# Fitting a nanobody to YfcL, side chain by side chain

The target is the YfcL protein from Paraglaciecola: MTITTIVEHAETYFSDVVDKGSDQQLFIAGYLHGHFSLVLATVAQQNMQSVEQFKAVLLASLENAFAKQELELQDQIETKTLVDQLFSLESVLA

The starting binder is a nanobody of 114 residues: QVQLVESGGGLVQVGGSLRLSCVVSGSVSSMIQMGWYRQAPGKRREMVADIFLSGRTYYAGSVKGRFTISRDNAKKTSYLQMNNVKPEDTGVYYCRLLSDDTYWGQGTQVTVSS

The site on YfcL is mostly helical. It runs from Leu26 and Phe27 past Gly30, His33 and Gly34 to Leu38, with Val18 on a neighbouring helix and a charged patch made up of Lys68, Glu70, Glu72 and Asp75. The nanobody meets it with all three CDR loops and part of its framework. Residues are numbered sequentially along each chain, not by an antibody scheme.

Every structure and outcome here is computed rather than measured, with binding predicted from how a model scores the interface. Mutations are always in the nanobody, and each mutant is compared with its parent, the best design so far.

## CDR3 and its neighbours

What happens when Ser54Thr, Arg56Leu and Leu98Pro are made together? Ser54 has no lasting contact, Arg56 forms a salt bridge with target Glu11 and rests against His33, and Leu98 covers target Gly34 and His35. The result is a large predicted loss. Thr54 stays free, Leu56 only grazes His33, Pro98 hardly reaches target Leu38, and the nanobody's Trp104 loses its hydrogen bond to target Glu70. The thinner contacts at 56 and 98 could both contribute.

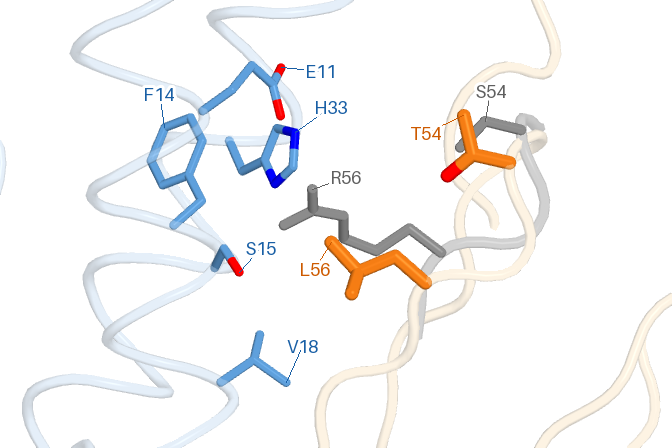
Arg56Leu and Ser54Thr near target Glu11 and His33, with old side chains in gray, new ones in orange and target residues in blue. The close-ups each come from a single predicted structure, whose polar contacts are dashed; a bond that most other predictions lack is treated as absent in the text.

What does Arg96Gly do? This CDR3 arginine lies against target Tyr31 and pairs with Glu70. Without it, the modelled interaction gets much weaker. The nanobody can no longer be placed reliably, probably because glycine supplies neither the packing surface nor the positive charge.

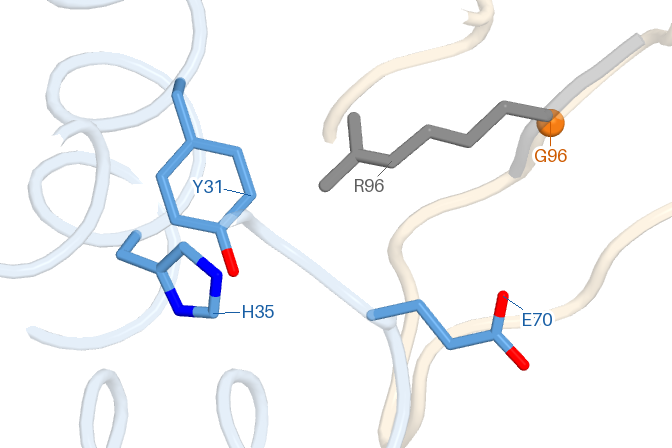
Arg96Gly beside target Tyr31, His35 and Glu70.

How does Leu98Arg fare, replacing the leucine over target Gly34 and His35? It is far inferior by the score, and no dependable complex emerges. A glycine leaves a shallow patch of helix exposed, and covering it with a charged group is likely to be costly.

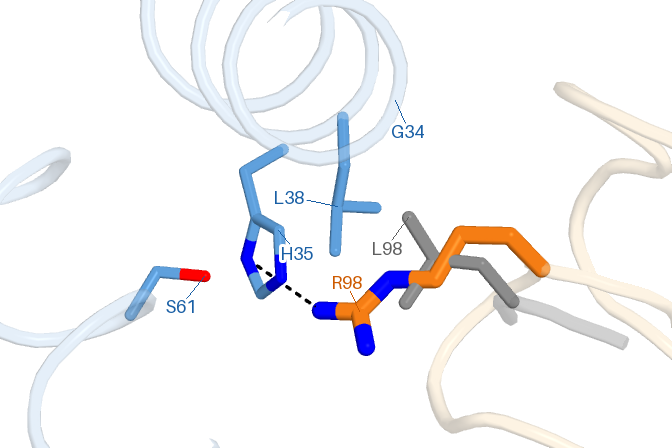
Leu98Arg with target Gly34, His35 and Leu38.

What about Ile32Leu, Arg56Lys and Leu98Phe, which each keep the side chain's broad character? Ile32 in CDR1 touches target Ser37 and Leu38, Arg56 reaches Glu11 and His33, and Leu98 meets Gly34 and His35. Together they bring a large predicted loss. The binding geometry is uncertain, so the contacts cannot say which mutation is responsible.

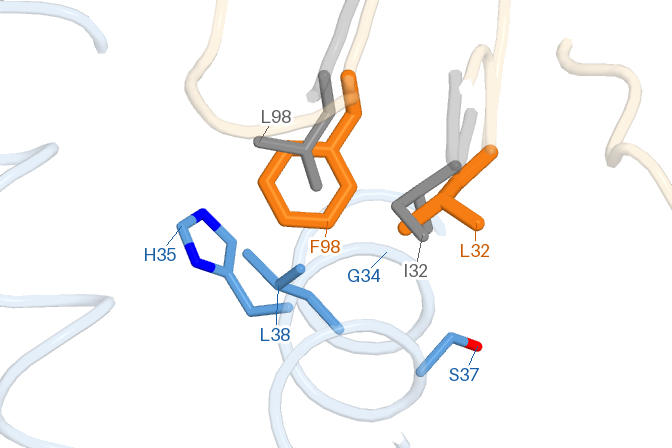
Leu98Phe and Ile32Leu near target Gly34, His35, Ser37 and Leu38.

## The loops along the target's Gly34 helix

How does the interface respond to Phe52Tyr, Tyr59Lys and Ser99Ala? Phe52 in CDR2 sits on target His33 and Gly34, while Tyr59 and Ser99 merely brush target Leu26 and Leu38, respectively. The modelled interaction weakens sharply. With no trustworthy structure to inspect, the more closely packed position 52 is only a suspect.

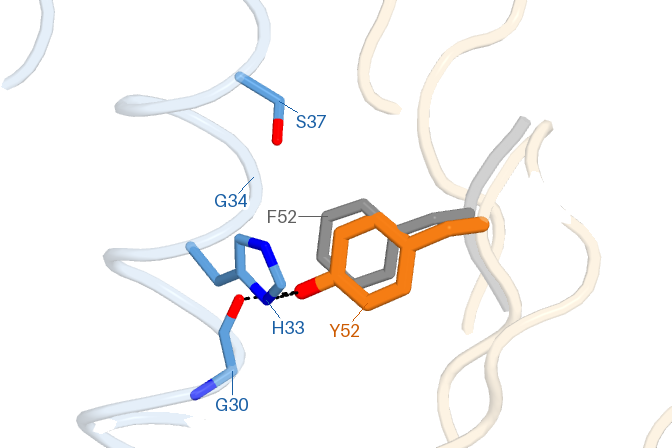
Phe52Tyr with target Gly30, His33, Gly34 and Ser37.

What does Phe52Trp do alone, enlarging the ring on target His33 and Gly34? This mutant is far inferior by the score. The model finds no convincing arrangement, which suggests that the space against the helix is too tight for an indole.

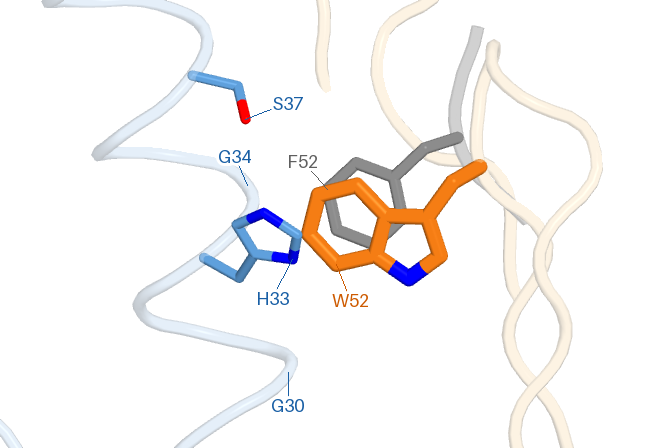
Phe52Trp next to target His33 and Gly34.

Where do Tyr59Lys, Arg96Gln and Ser99Asn lead? Arg96 engages target Tyr31 and Glu70, whereas the other two only skim Leu26 and Leu38. The predicted loss is large, and the nanobody's placement becomes doubtful. Glutamine, like glycine, cannot form the salt bridge to Glu70, a plausible cause that this combination does not isolate.

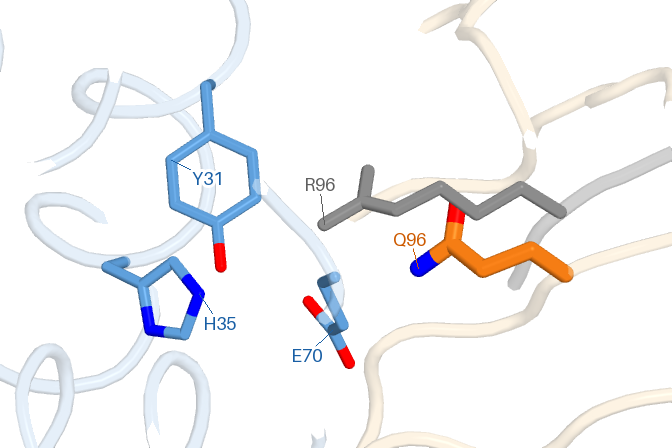
Arg96Gln near target Tyr31, His35 and Glu70.

What if Ile32Ser puts a small polar residue where isoleucine meets target Ser37 and Leu38? The modelled interaction gets weaker. Ser32 makes no persistent contact, so this position seems to need enough nonpolar surface to reach Leu38.

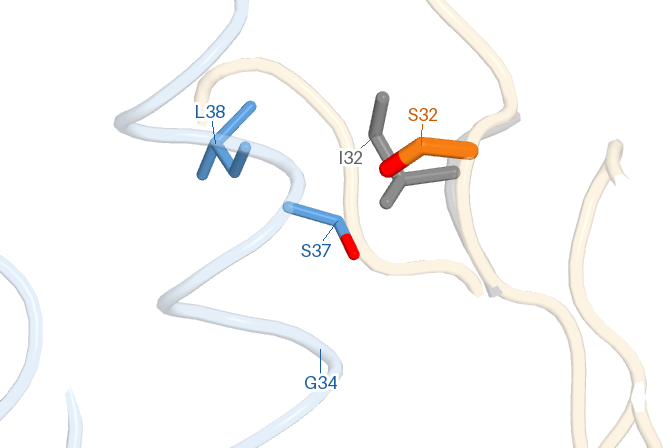
Ile32Ser with target Gly34, Ser37 and Leu38.

## CDR2 and the flank of the site

What comes of Arg56Tyr, given that the arginine pairs with target Glu11 and leans on His33? It is a predicted gain, and this mutant becomes the parent. Tyr56 gives up the salt bridge but lies against target Val18 as well as His33. An exposed ion pair competes with water, so a ring covering nonpolar surface may be worth more here.

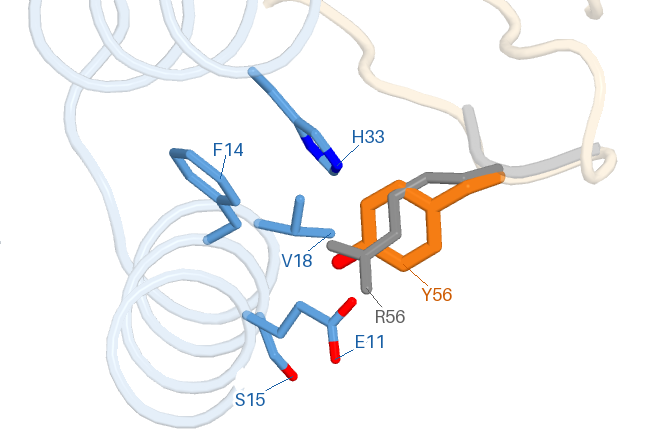
Arg56Tyr among target Glu11, Phe14, Ser15, Val18 and His33.

Does Tyr59Leu matter, at a residue that only brushes target Leu26? The score is essentially unchanged, and the parent keeps Tyr59. Leucine makes the same glancing contact, as expected of a position on the rim.

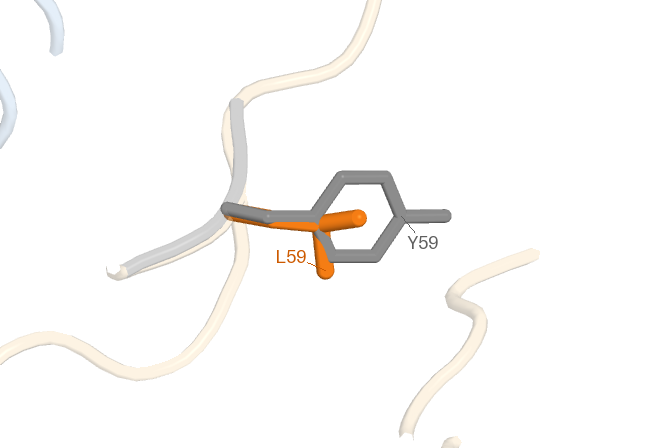
Tyr59Leu, with no target residue near enough to draw.

## Around target His33, Gly34 and Leu38

How does Leu98Val fare, shortening the side chain over target Gly34 and His35? The modelled interaction gets much weaker. Val98 touches target Leu38 instead, the nanobody's Gln33 picks up contact with Gly34, and its Thr102 trades packing on target Glu70 for a hydrogen bond. Valine is probably too short to cover the patch that leucine did.

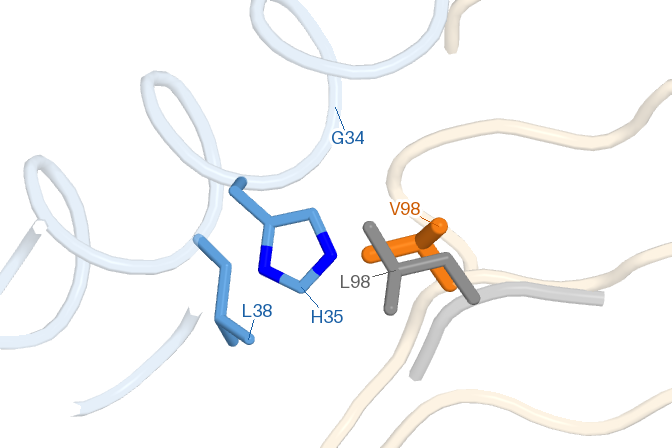
Leu98Val beside target Gly34, His35 and Leu38.

What follows from Ser29Leu, Ile32Lys and Tyr56Arg? Ser29 has no regular partner, Ile32 contacts target Ser37 and Leu38, and Tyr56 covers Val18 and His33. The mutant is far inferior by the score and has no reliable docked structure. It undoes the earlier gain at 56 and puts a charge beside nonpolar Leu38, and both may count against it.

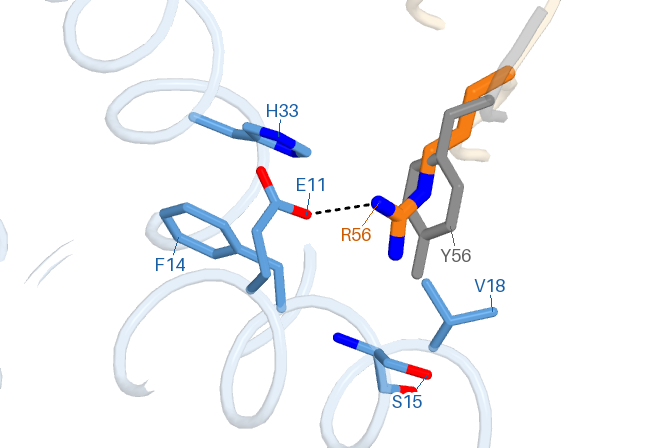
Tyr56Arg near target Glu11, Val18 and His33.

What is the effect of Phe52Tyr by itself, adding a hydroxyl to the ring on target His33 and Gly34? That alone causes a large predicted loss. The model cannot settle on a complex. As with tryptophan, crowding is a likely reason, and burying a hydroxyl without a partner could add to the cost.

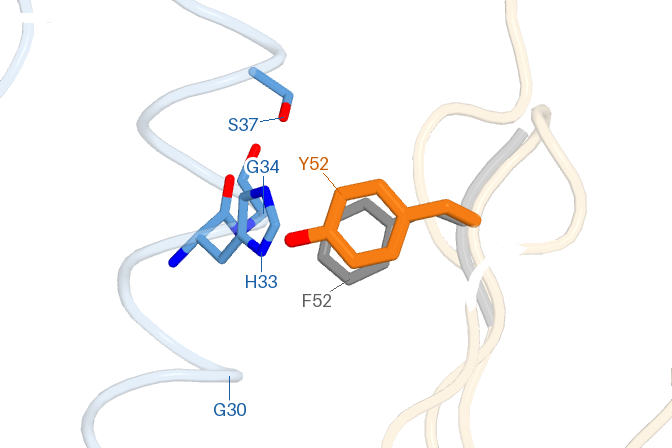
Phe52Tyr against target His33 and Gly34.

How do Ile32Val, Phe52Leu and Leu98Phe behave together? The old residues share one stretch of target helix: Ile32 on Ser37 and Leu38, Phe52 on His33 and Gly34, and Leu98 on Gly34 and His35. The modelled interaction gets stronger, and all three mutations join Tyr56 in the new parent.

Phe98 now spans Gly34, His35 and Leu38, Val32 touches Gly34 and Leu38, and Leu52 keeps to His33. Elsewhere, Tyr56 gains a hydrogen bond to the backbone of target Ser15. At target Glu70, the nanobody's Trp104 loses contact, Thr102 gains a hydrogen bond and Asp101 brings a like charge close. Phe98 did poorly earlier alongside Leu32, Phe52 and Lys56, so smaller neighbours may be making room for its ring, though no single mutation can take the credit.

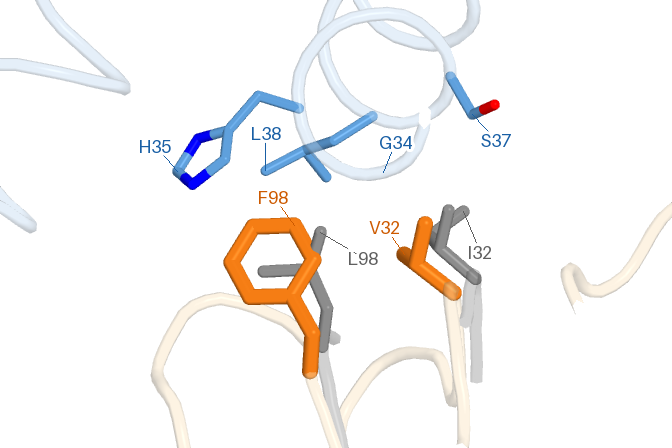
Leu98Phe and Ile32Val with target Gly34, His35, Ser37 and Leu38.

Does Ser54Thr change anything, at a position with no stable target contact? Predicted binding stays about level, and Ser54 is retained. Threonine also stays clear of the target, so its extra methyl group apparently has nothing to meet.

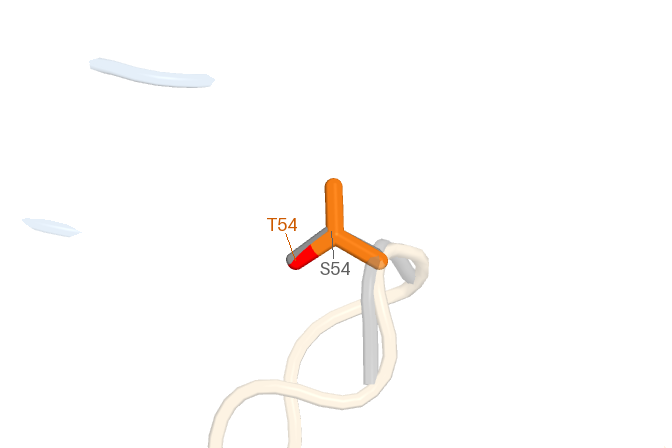
Ser54Thr, with no target residue within drawing range.

What happens if Leu52Phe restores the original ring where leucine now touches target His33? A large predicted loss follows. Phe52 regains target Gly34, but the nanobody's Val32 loses both Gly34 and Leu38. Phenylalanine was acceptable here beside Ile32 and Leu98, which suggests that these three positions compete for limited space.

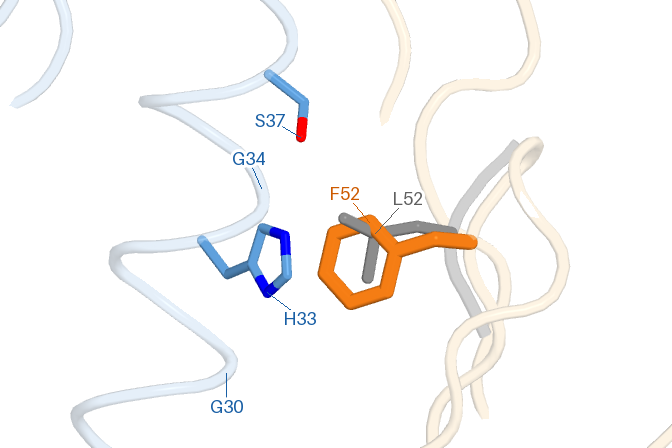
Leu52Phe near target Gly30, His33, Gly34 and Ser37.

What do Tyr58Phe, Phe98His and Asp101Tyr do in combination? Tyr58 nestles among target Val18, Ala29, Gly30 and His33 and hydrogen bonds to that histidine. Phe98 covers target Gly34, His35 and Leu38, while Asp101 forms a salt bridge with Lys68, close to Glu70. By the score, the mutant is far inferior, and its placement is unresolved. The missing hydroxyl, the more polar ring at 98 and the lost charge could each matter.

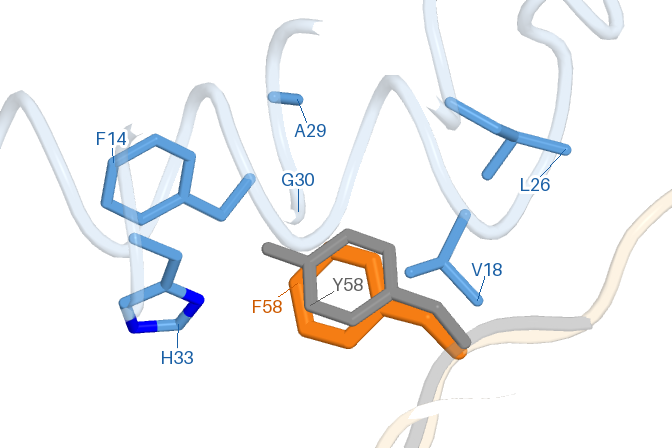
Tyr58Phe among target Val18, Ala29, Gly30 and His33.

How about Tyr56Leu, Tyr59Glu and Phe98Trp? In this parent, Tyr56 lies against target Phe14, Val18 and His33 and bonds to the Ser15 backbone, Tyr59 grazes Leu26, and Phe98 spans Gly34, His35 and Leu38. The modelled interaction becomes far weaker. Trp98 keeps that packing and adds a hydrogen bond to the Gly34 backbone, but the nanobody's Val32 loses Gly34. Leu56 scarcely reaches His33, and Glu59 remains marginal. Losing the tyrosine's contacts is a likely cause, perhaps with some crowding from tryptophan.

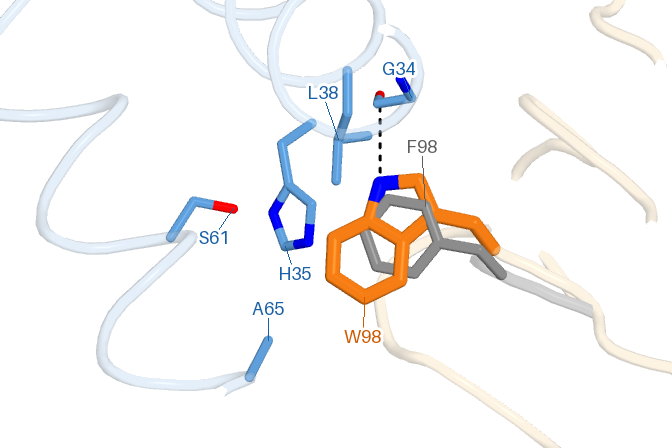
Phe98Trp beside target Gly34, His35 and Leu38.

## The whole interface

The best design overall carries Ile32Val, Phe52Leu, Arg56Tyr and Leu98Phe. It is superior to the start by the score, and its interface is predicted with confidence.

Its sequence is: QVQLVESGGGLVQVGGSLRLSCVVSGSVSSMVQMGWYRQAPGKRREMVADILLSGYTYYAGSVKGRFTISRDNAKKTSYLQMNNVKPEDTGVYYCRLFSDDTYWGQGTQVTVSS

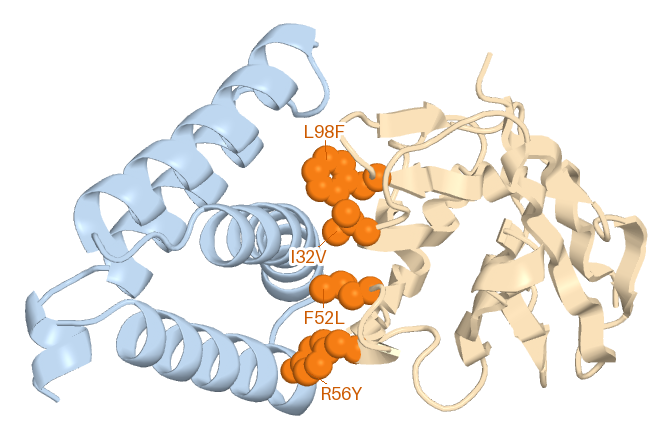
The final complex, with the target in pale blue, the nanobody in pale orange and the side chains that differ from the start as orange spheres.

Against YfcL, the predictions favor a closely fitted nonpolar cover over target His33, Gly34, His35 and Leu38. Nanobody positions 32, 52 and 98 supply it and are best chosen as a set, with valine, leucine and phenylalanine the best combination tried. Beside them, the predictions prefer tyrosine at 56, which joins Tyr58 over target Val18 and His33.

At the charged patch, the modelled complex pairs nanobody Arg96 with target Glu70, Asp101 with Lys68 and Arg44 with Asp75, though only Arg96 was tested alone. Framework Tyr37 and Met47 cover target Phe27, and the nanobody's Gln33 bonds to the backbone of target Gly30. These persist in the final model but were never varied. Positions 54 and 59 seem to offer little.

The predictions argue against tyrosine or tryptophan at 52, phenylalanine at both 52 and 98, arginine or valine at 98, serine at 32 and removal of the arginine at 96. Along this helix, they favor side chains sized to fit their neighbours as well as the target.